Scientist: The target is the ribonuclease P protein component from a Hydrogenedentes bacterium: MPGPQAFPRHERLTRKRDFETAFKSGRRSVGSAFICYVARRESQGRKFGFAVSRKVGTAVIRNRVKRYLREFFRTHRAQIDDDTHIVVVARPAAANAGYDQCVREMRRLLGEVEVMHG

The starting nanobody, numbered sequentially like the target, is: DVQLVESGGGLVQPGGSLRLSCAYSGSISKNWVMDWYRQAPGKERELVAGIMINEEIYADSTNYADSVKGRFTISRDSAKNTVYLQMNSLKPEDTAVYYCNAQYLTFSGQFEYWGQGTQVTVSS

The two are predicted to dock like this:
Amino acid sequence: MPGPQAFPRHERLTRKRDFETAFKSGRRSVGSAFICYVARRESQGRKFGFAVSRKVGTAVIRNRVKRYLREFFRTHRAQIDDDTHIVVVARPAAANAGYDQCVREMRRLLGEVEVMHG
Amino acid sequence: DVQLVESGGGLVQPGGSLRLSCAYSGSISKNWVMDWYRQAPGKERELVAGIMINEEIYADSTNYADSVKGRFTISRDSAKNTVYLQMNSLKPEDTAVYYCNAQYLTFSGQFEYWGQGTQVTVSS
Repeated sequence: MPGPQAFPRHERLTRKRDFETAFKSGRRSVGSAFICYVARRESQGRKFGFAVSRKVGTAVIRNRVKRYLREFFRTHRAQIDDDTHIVVVARPAAANAGYDQCVREMRRLLGEVEVMHG
Repeated sequence: DVQLVESGGGLVQPGGSLRLSCAYSGSISKNWVMDWYRQAPGKERELVAGIMINEEIYADSTNYADSVKGRFTISRDSAKNTVYLQMNSLKPEDTAVYYCNAQYLTFSGQFEYWGQGTQVTVSS
């Protein structure tokens, strides 16, 4: 059983249709490093997905960005509304962002679309 | 690939108006985002206005930077494959190169395209 620090599989947005639904019908907020697409999905729980393209950088850089986003959600999920799907798109500037910058921008972006409290 | 061509920039006096156009061509998803960014000398590129286009539900949603709300309007003409930025009450602080950006998201990846930019200069 994964420990409480793991990014739970049931909170991972893995289906293509769900990515597209968040993109096409969700609200969005835009930052220098990330874009957040958010959709309310009644009775489907909190779920998070990440899109980190090759334009962000090498595989090492992209994996670091994904790790930062997973850590952010793992440690802040209690502050995020239930029944909400969030897709985070990393922009090229994310390659140069440290973890503290990632947290500050993600809190701002999720606050702007009113799905994060606290 | 998607191609974006901006036009409509120029020199204008404070308080004046300009309309920027972004003509797009190539394959684009039925759901995509068109944004206007600007970059002033010595500053980072910043989002000015965006339009989320969803052809399936016939509803577009727009967003604006606080500094341009009430003065700038983003719109589109799908028959002409063009997105517009109407810029009214222009200020010297609006001087920048304005870039059109298009993006769409699939499960396999994000696609993002930039135009070449058009210069807007607000000066007396």

All the structures and binding effects we discuss are computed predictions, not laboratory measurements.

The first candidate is S108R, at a binder CDR3 serine with no steady target contact. Would you estimate that it improves, impairs or maintains binding?

Colleague: It likely improves binding, so R108 is carried forward. The arginine finds no lasting partner in this model either, so the contacts don't explain the gain.

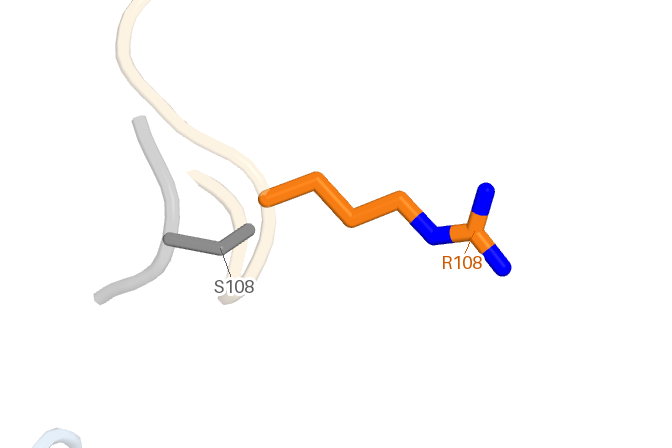
S108R is shown with the old side chain gray and the new one orange; target residues, blue in close-ups, are too distant to appear here. These views use one predicted model apiece and draw its polar contacts as dashes; some don't hold up in repeat predictions, and the text doesn't count them.

Scientist: Binder Q110, in CDR3, rests against target V89. In which direction does Q110Y push binding?

Colleague: Upward, by prediction, and Y110 is kept. It also lies against V89. A broad aromatic ring probably covers this hydrophobic strand residue better than a flexible, polar glutamine.

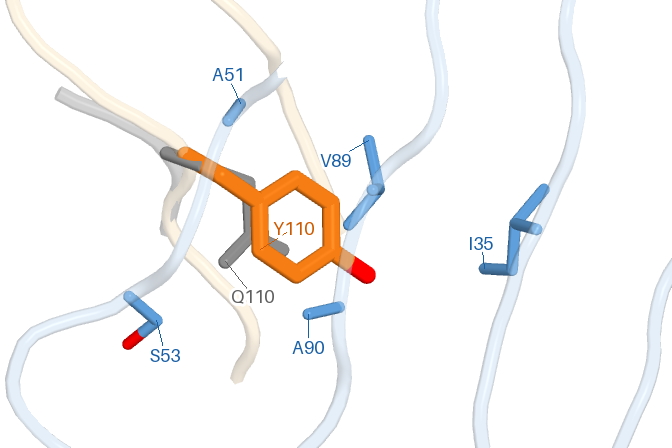
Q110Y is shown with target I35, A51, S53, V89 and A90.

Scientist: Binder M52, in CDR2, touches target G26, R28 and Y37. How does M52Q fare against the best design so far?

Colleague: About equally in the predictions, so methionine stays. Glutamine hydrogen-bonds to the target backbone at F23 and G26 and still touches R28. Binder Y110 gains contact with target S53, while binder N63 loses its hydrogen bond to target R28. The gains and losses may cancel.

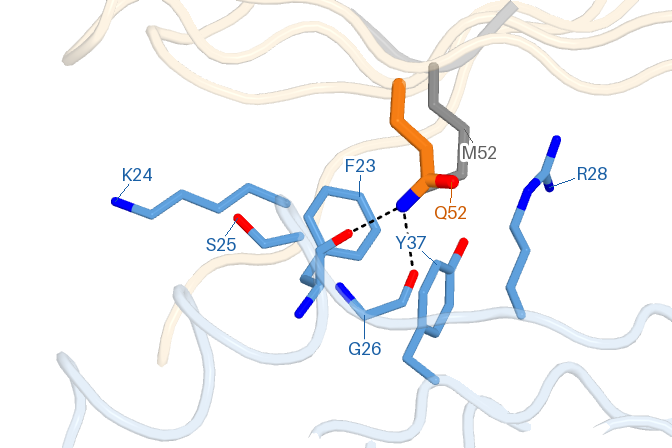
M52Q is shown with target F23, G26, R28 and Y37.

Scientist: In CDR3, binder Q103 hydrogen-bonds to target Y37, and binder L105 sits against target F23. What is your estimate for Q103H/L105I?

Colleague: It likely improves binding, and both edits are kept. Histidine preserves the hydrogen bond, while isoleucine touches target A51 as well as F23. Binder Y110 reaches target A51 and S53, and binder M52 shifts from target G26 and R28 onto F23. The hydrophobic surfaces may fit more closely, though neither edit can be credited alone.

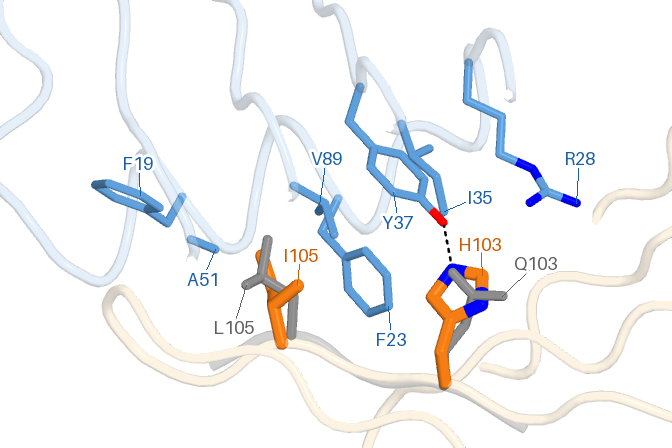
Q103H/L105I is shown with target F19, F23, Y37, A51 and V89.

Scientist: Binder M52 now leans on target F23, while binder E55 has no steady partner. Which way does M52Q/E55Y move binding?

Colleague: Downward in the model, so neither edit stays. Q52 only grazes target F23, K24 and Y37, and Y55 makes no stable contact. Binder I105 trades target A51 for V89. Looser packing on F23 is a plausible cause, but this pair doesn't isolate it.

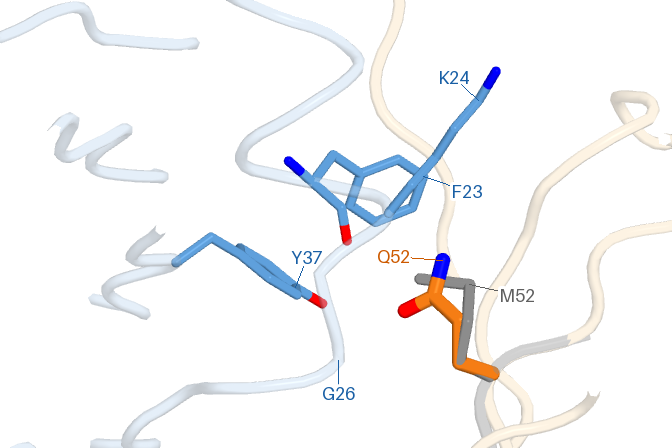
The M52Q edit of this pair is shown with target F23, K24, G26 and Y37.

Scientist: M52Q/N54G replaces that same methionine along with binder N54, which just brushes target K24. How does it fare?

Colleague: It is predicted to fare worse and is dropped. Q52 hydrogen-bonds to the backbone of target F23, and G54 has no steady contact. The salt bridge to target K24 passes from binder E56 to E55, and binder I105 leaves target A51 for Y37 and V89. Lost methionine packing or a floppier glycine loop could be responsible.

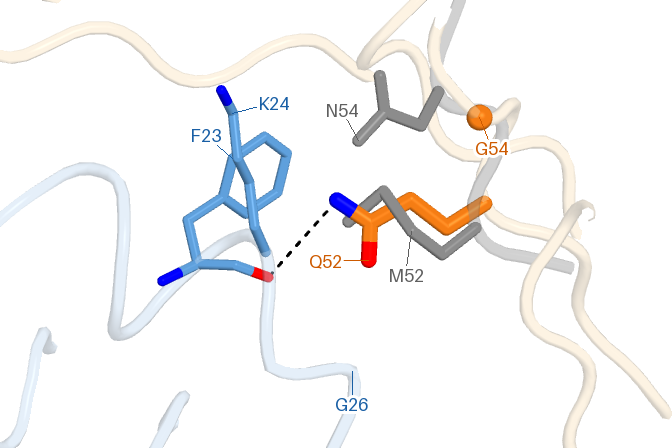
M52Q/N54G is shown with target F23, K24 and G26.

Scientist: Does E55Y alone, at that unengaged binder glutamate, improve, impair or maintain binding?

Colleague: It likely maintains it, and E55 stays. Tyrosine doesn't engage the target either, which points to M52Q as the liability in their earlier pairing.

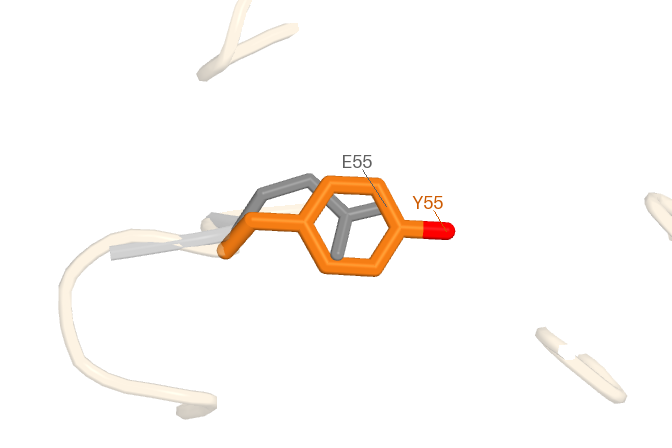
E55Y is shown with no target residue near enough to draw.

Scientist: Binder I105 nestles against target F23 and A51. Where does I105A send binding?

Colleague: Sharply downward, by prediction, so isoleucine stays. Alanine touches target F19 and F23 but not A51. Binder M52 slips off target F23 toward G26, R28 and Y37, and binder Y110 loses a contact with target R91. A methyl group is probably too small to fill this hydrophobic space and support the neighboring contacts.

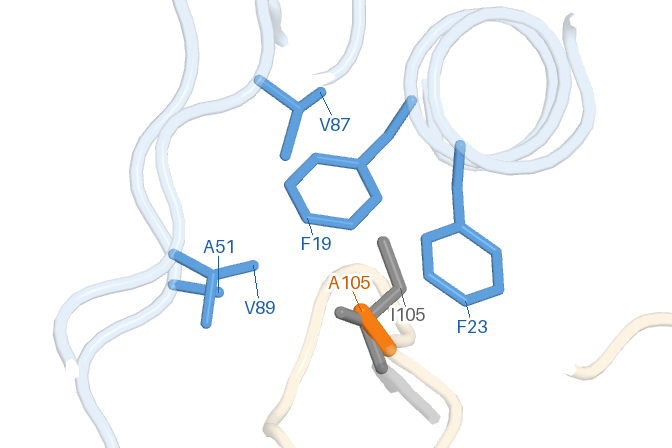
I105A is shown with target F19, F23, A51, V87 and V89.

Scientist: How does M52Q fare by itself, now that the binder's methionine rests on target F23?

Colleague: Worse in the predictions, so it is set aside. Glutamine only skims F23 and nearby target residues. Binder I105 exchanges target A51 for Y37 and V89, and binder Y110 loses target R91. The same edit was neutral before Q103H/L105I, which suggests that methionine matters more once it lies against the aromatic F23.

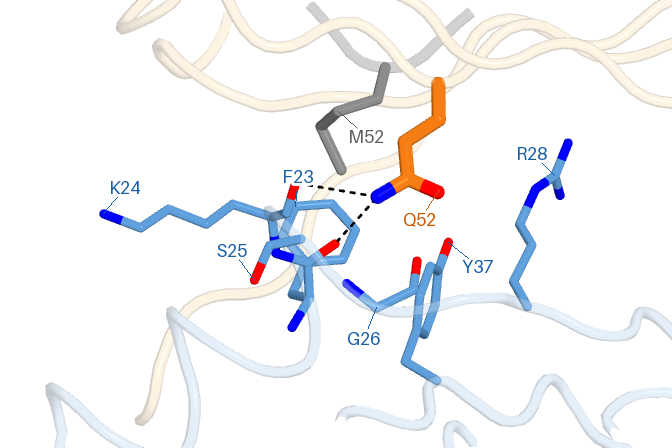
M52Q is shown with target F23, K24, G26, R28 and Y37.

Scientist: Binder F107 lies along target T14, R15, K16 and F19, while binder G109 lightly touches target A51 and V52. What would you estimate for F107Y/G109D?

Colleague: It likely improves binding, and both edits join the best design so far. Y107 still packs against T14, K16 and F19 and adds a hydrogen bond to the T14 backbone. D109 forms a salt bridge with target R54, and binder I105 adds target Y37 and V89. Adding polar partners while retaining the ring probably helps, but the two contributions can't be separated.

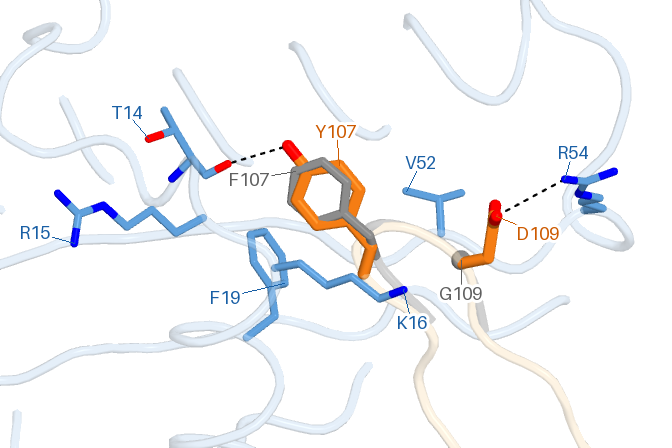
F107Y/G109D is shown with target T14, K16, F19, V52 and R54.

Scientist: In this design, binder M52 contacts target F23 and K24, and binder N54 grazes K24. Which way does M52Q/N54G push binding here?

Colleague: Steeply downward in the model, so both original residues stay. Q52 hardly reaches F23 and K24, and G54 has no steady partner. Target K24 loses its packing with binder N31 and its salt bridge with binder E56. Binder R108 also loses a contact it had acquired with target F19. The pair seems to loosen the hold along this target helix.

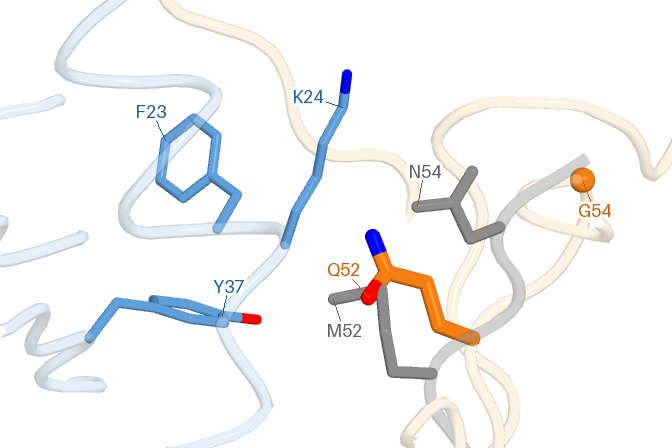
M52Q/N54G is shown with target F23, K24 and Y37.

Scientist: How does M52Y compare, putting a ring where the binder's methionine meets target F23 and K24?

Colleague: It is predicted to fare far worse and isn't kept. Tyrosine touches both residues, yet binder N31, V33 and R108 lose their respective contacts with target K24, F23 and F19. A rigid, bulky ring may displace neighbors that flexible methionine accommodates.

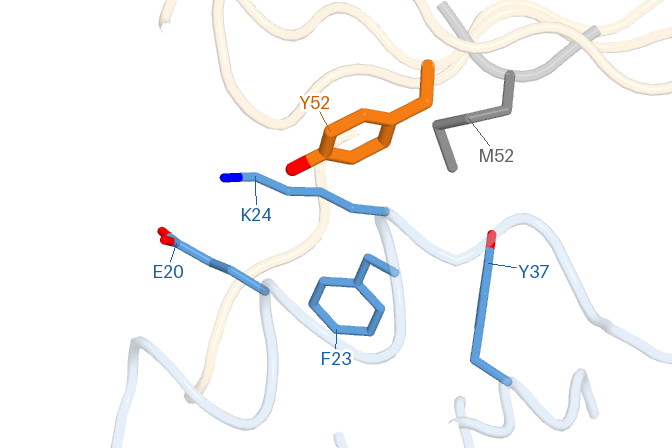
M52Y is shown with target E20, F23, K24 and Y37.

Scientist: Binder Y107 hydrogen-bonds to the backbone of target T14 and covers T14, K16 and F19. Does Y107G improve, impair or maintain binding?

Colleague: It likely impairs it, so tyrosine stays. Glycine's backbone hydrogen-bonds to target E20, and binder E112 gains a backbone hydrogen bond with target K55, but the ring's contacts vanish. Also lost are binder I105's contact with target Y37, binder R108's backbone pairing with target V52, and binder D109's salt bridge. The ring probably helps position the surrounding loop.

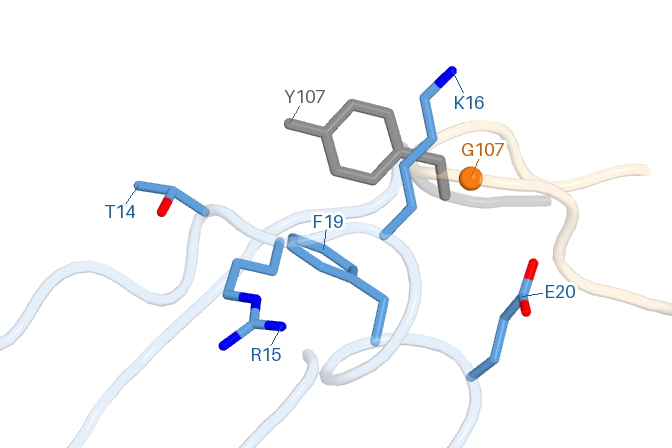
Y107G is shown with target T14, R15, K16, F19 and E20.

Scientist: Binder Y110 spans target A51, S53, V89 and R91. In which direction does Y110R take binding?

Colleague: Far downward, by prediction, and Y110 stays. The model can't place this candidate reliably, so its contacts are unknown. Putting a positive charge on a largely nonpolar patch beside target R91 is plausibly unfavorable.

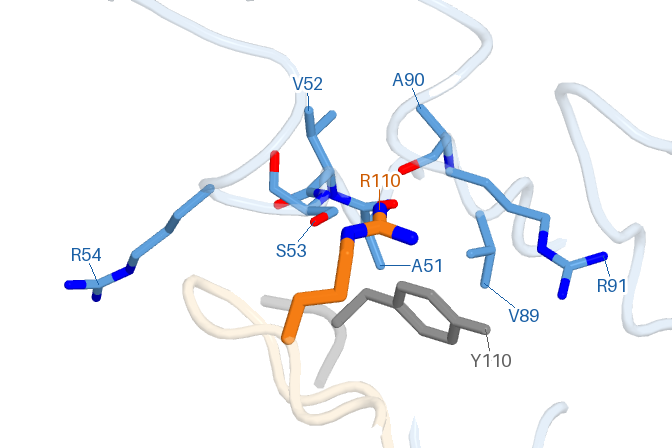
Y110R is laid onto the earlier design's pose, with target A51, S53, V89 and R91.

Scientist: Binder Y104 rests on target F23. How does Y104F fare?

Colleague: About equally in the model, so Y104 remains. Phenylalanine keeps the F23 contact, suggesting that the hydroxyl adds little here.

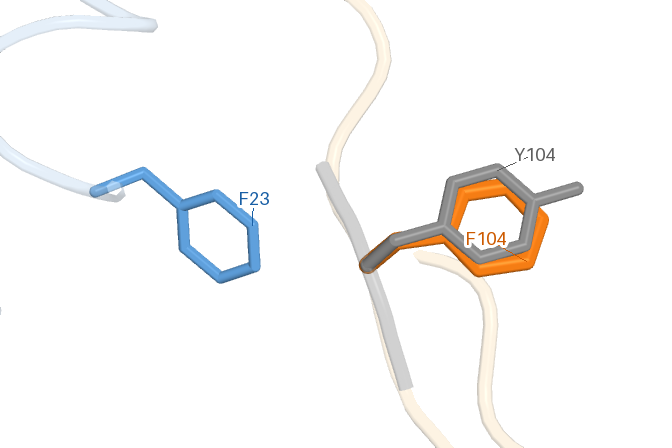
Y104F is shown with target F23.

Scientist: N54G/Y107G removes the binder asparagine grazing target K24 and the ring covering target T14, K16 and F19. What is your estimate?

Colleague: It likely impairs binding, and neither edit is kept. G54 makes no steady contact, and G107 only brushes target K16, F19 and E20. Binder E56 loses its salt bridge to target K24, and binder R108 its backbone bond to target V52. Since Y107G was unfavorable alone, the missing ring could be enough to explain this.

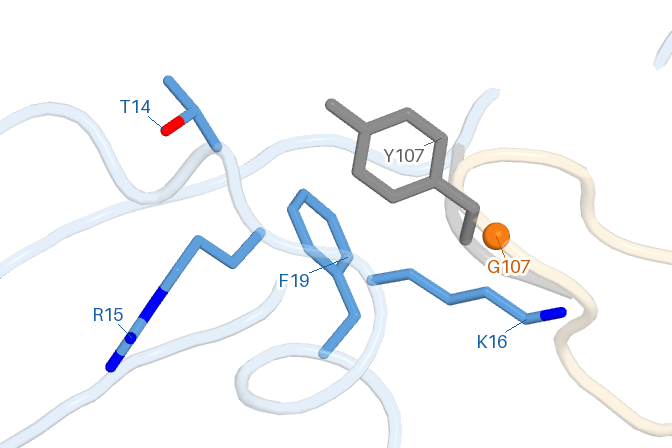
The Y107G edit of this pair is shown with target T14, R15, K16 and F19.

Scientist: Which design is best overall?

Colleague: The one carrying Q103H/L105I/F107Y/S108R/G109D/Q110Y. It is predicted to bind far better than the start, with a confidently modelled interface.

Its sequence is: DVQLVESGGGLVQPGGSLRLSCAYSGSISKNWVMDWYRQAPGKERELVAGIMINEEIYADSTNYADSVKGRFTISRDSAKNTVYLQMNSLKPEDTAVYYCNAHYITYRDYFEYWGQGTQVTVSS

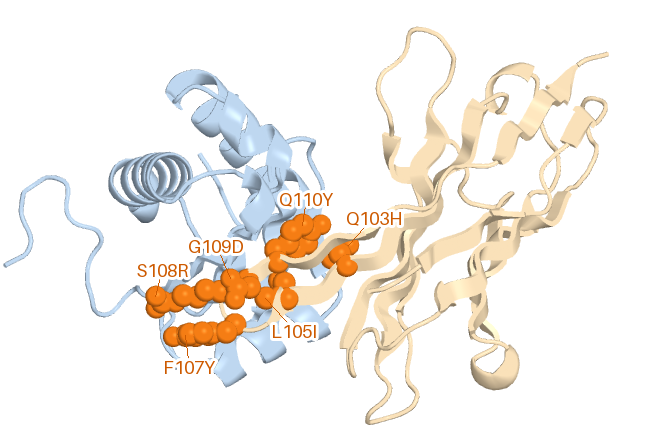
The final complex is shown with the target pale blue, the binder pale orange and the side chains that differ from the start as orange spheres.

Scientist: So what does this target want from a binder?

Colleague: The predictions favor a CDR3 that covers the hydrophobic surface formed by the target's helix and strands. That means a branched aliphatic residue at binder 105 against target F23, Y37, A51 and V89, a tyrosine at 107 along target T14, K16 and F19, and another at 110 over target A51, S53, V89 and R91. Target F23 also takes a flexible, nonpolar methionine at binder 52 and either tyrosine or phenylalanine at 104.

Around that core, the favored design pairs acidic binder residues with basic target ones: D35 with R28, E56 with K24, D109 with R54 and E112 with R91. Binder H103 hydrogen-bonds to target Y37, and arginine is preferred to serine at binder 108, for unclear reasons.

The predictions argue against shrinking binder 105 to alanine or 107 to glycine, placing arginine at 110, or putting glutamine or tyrosine at 52 once its methionine rests on target F23.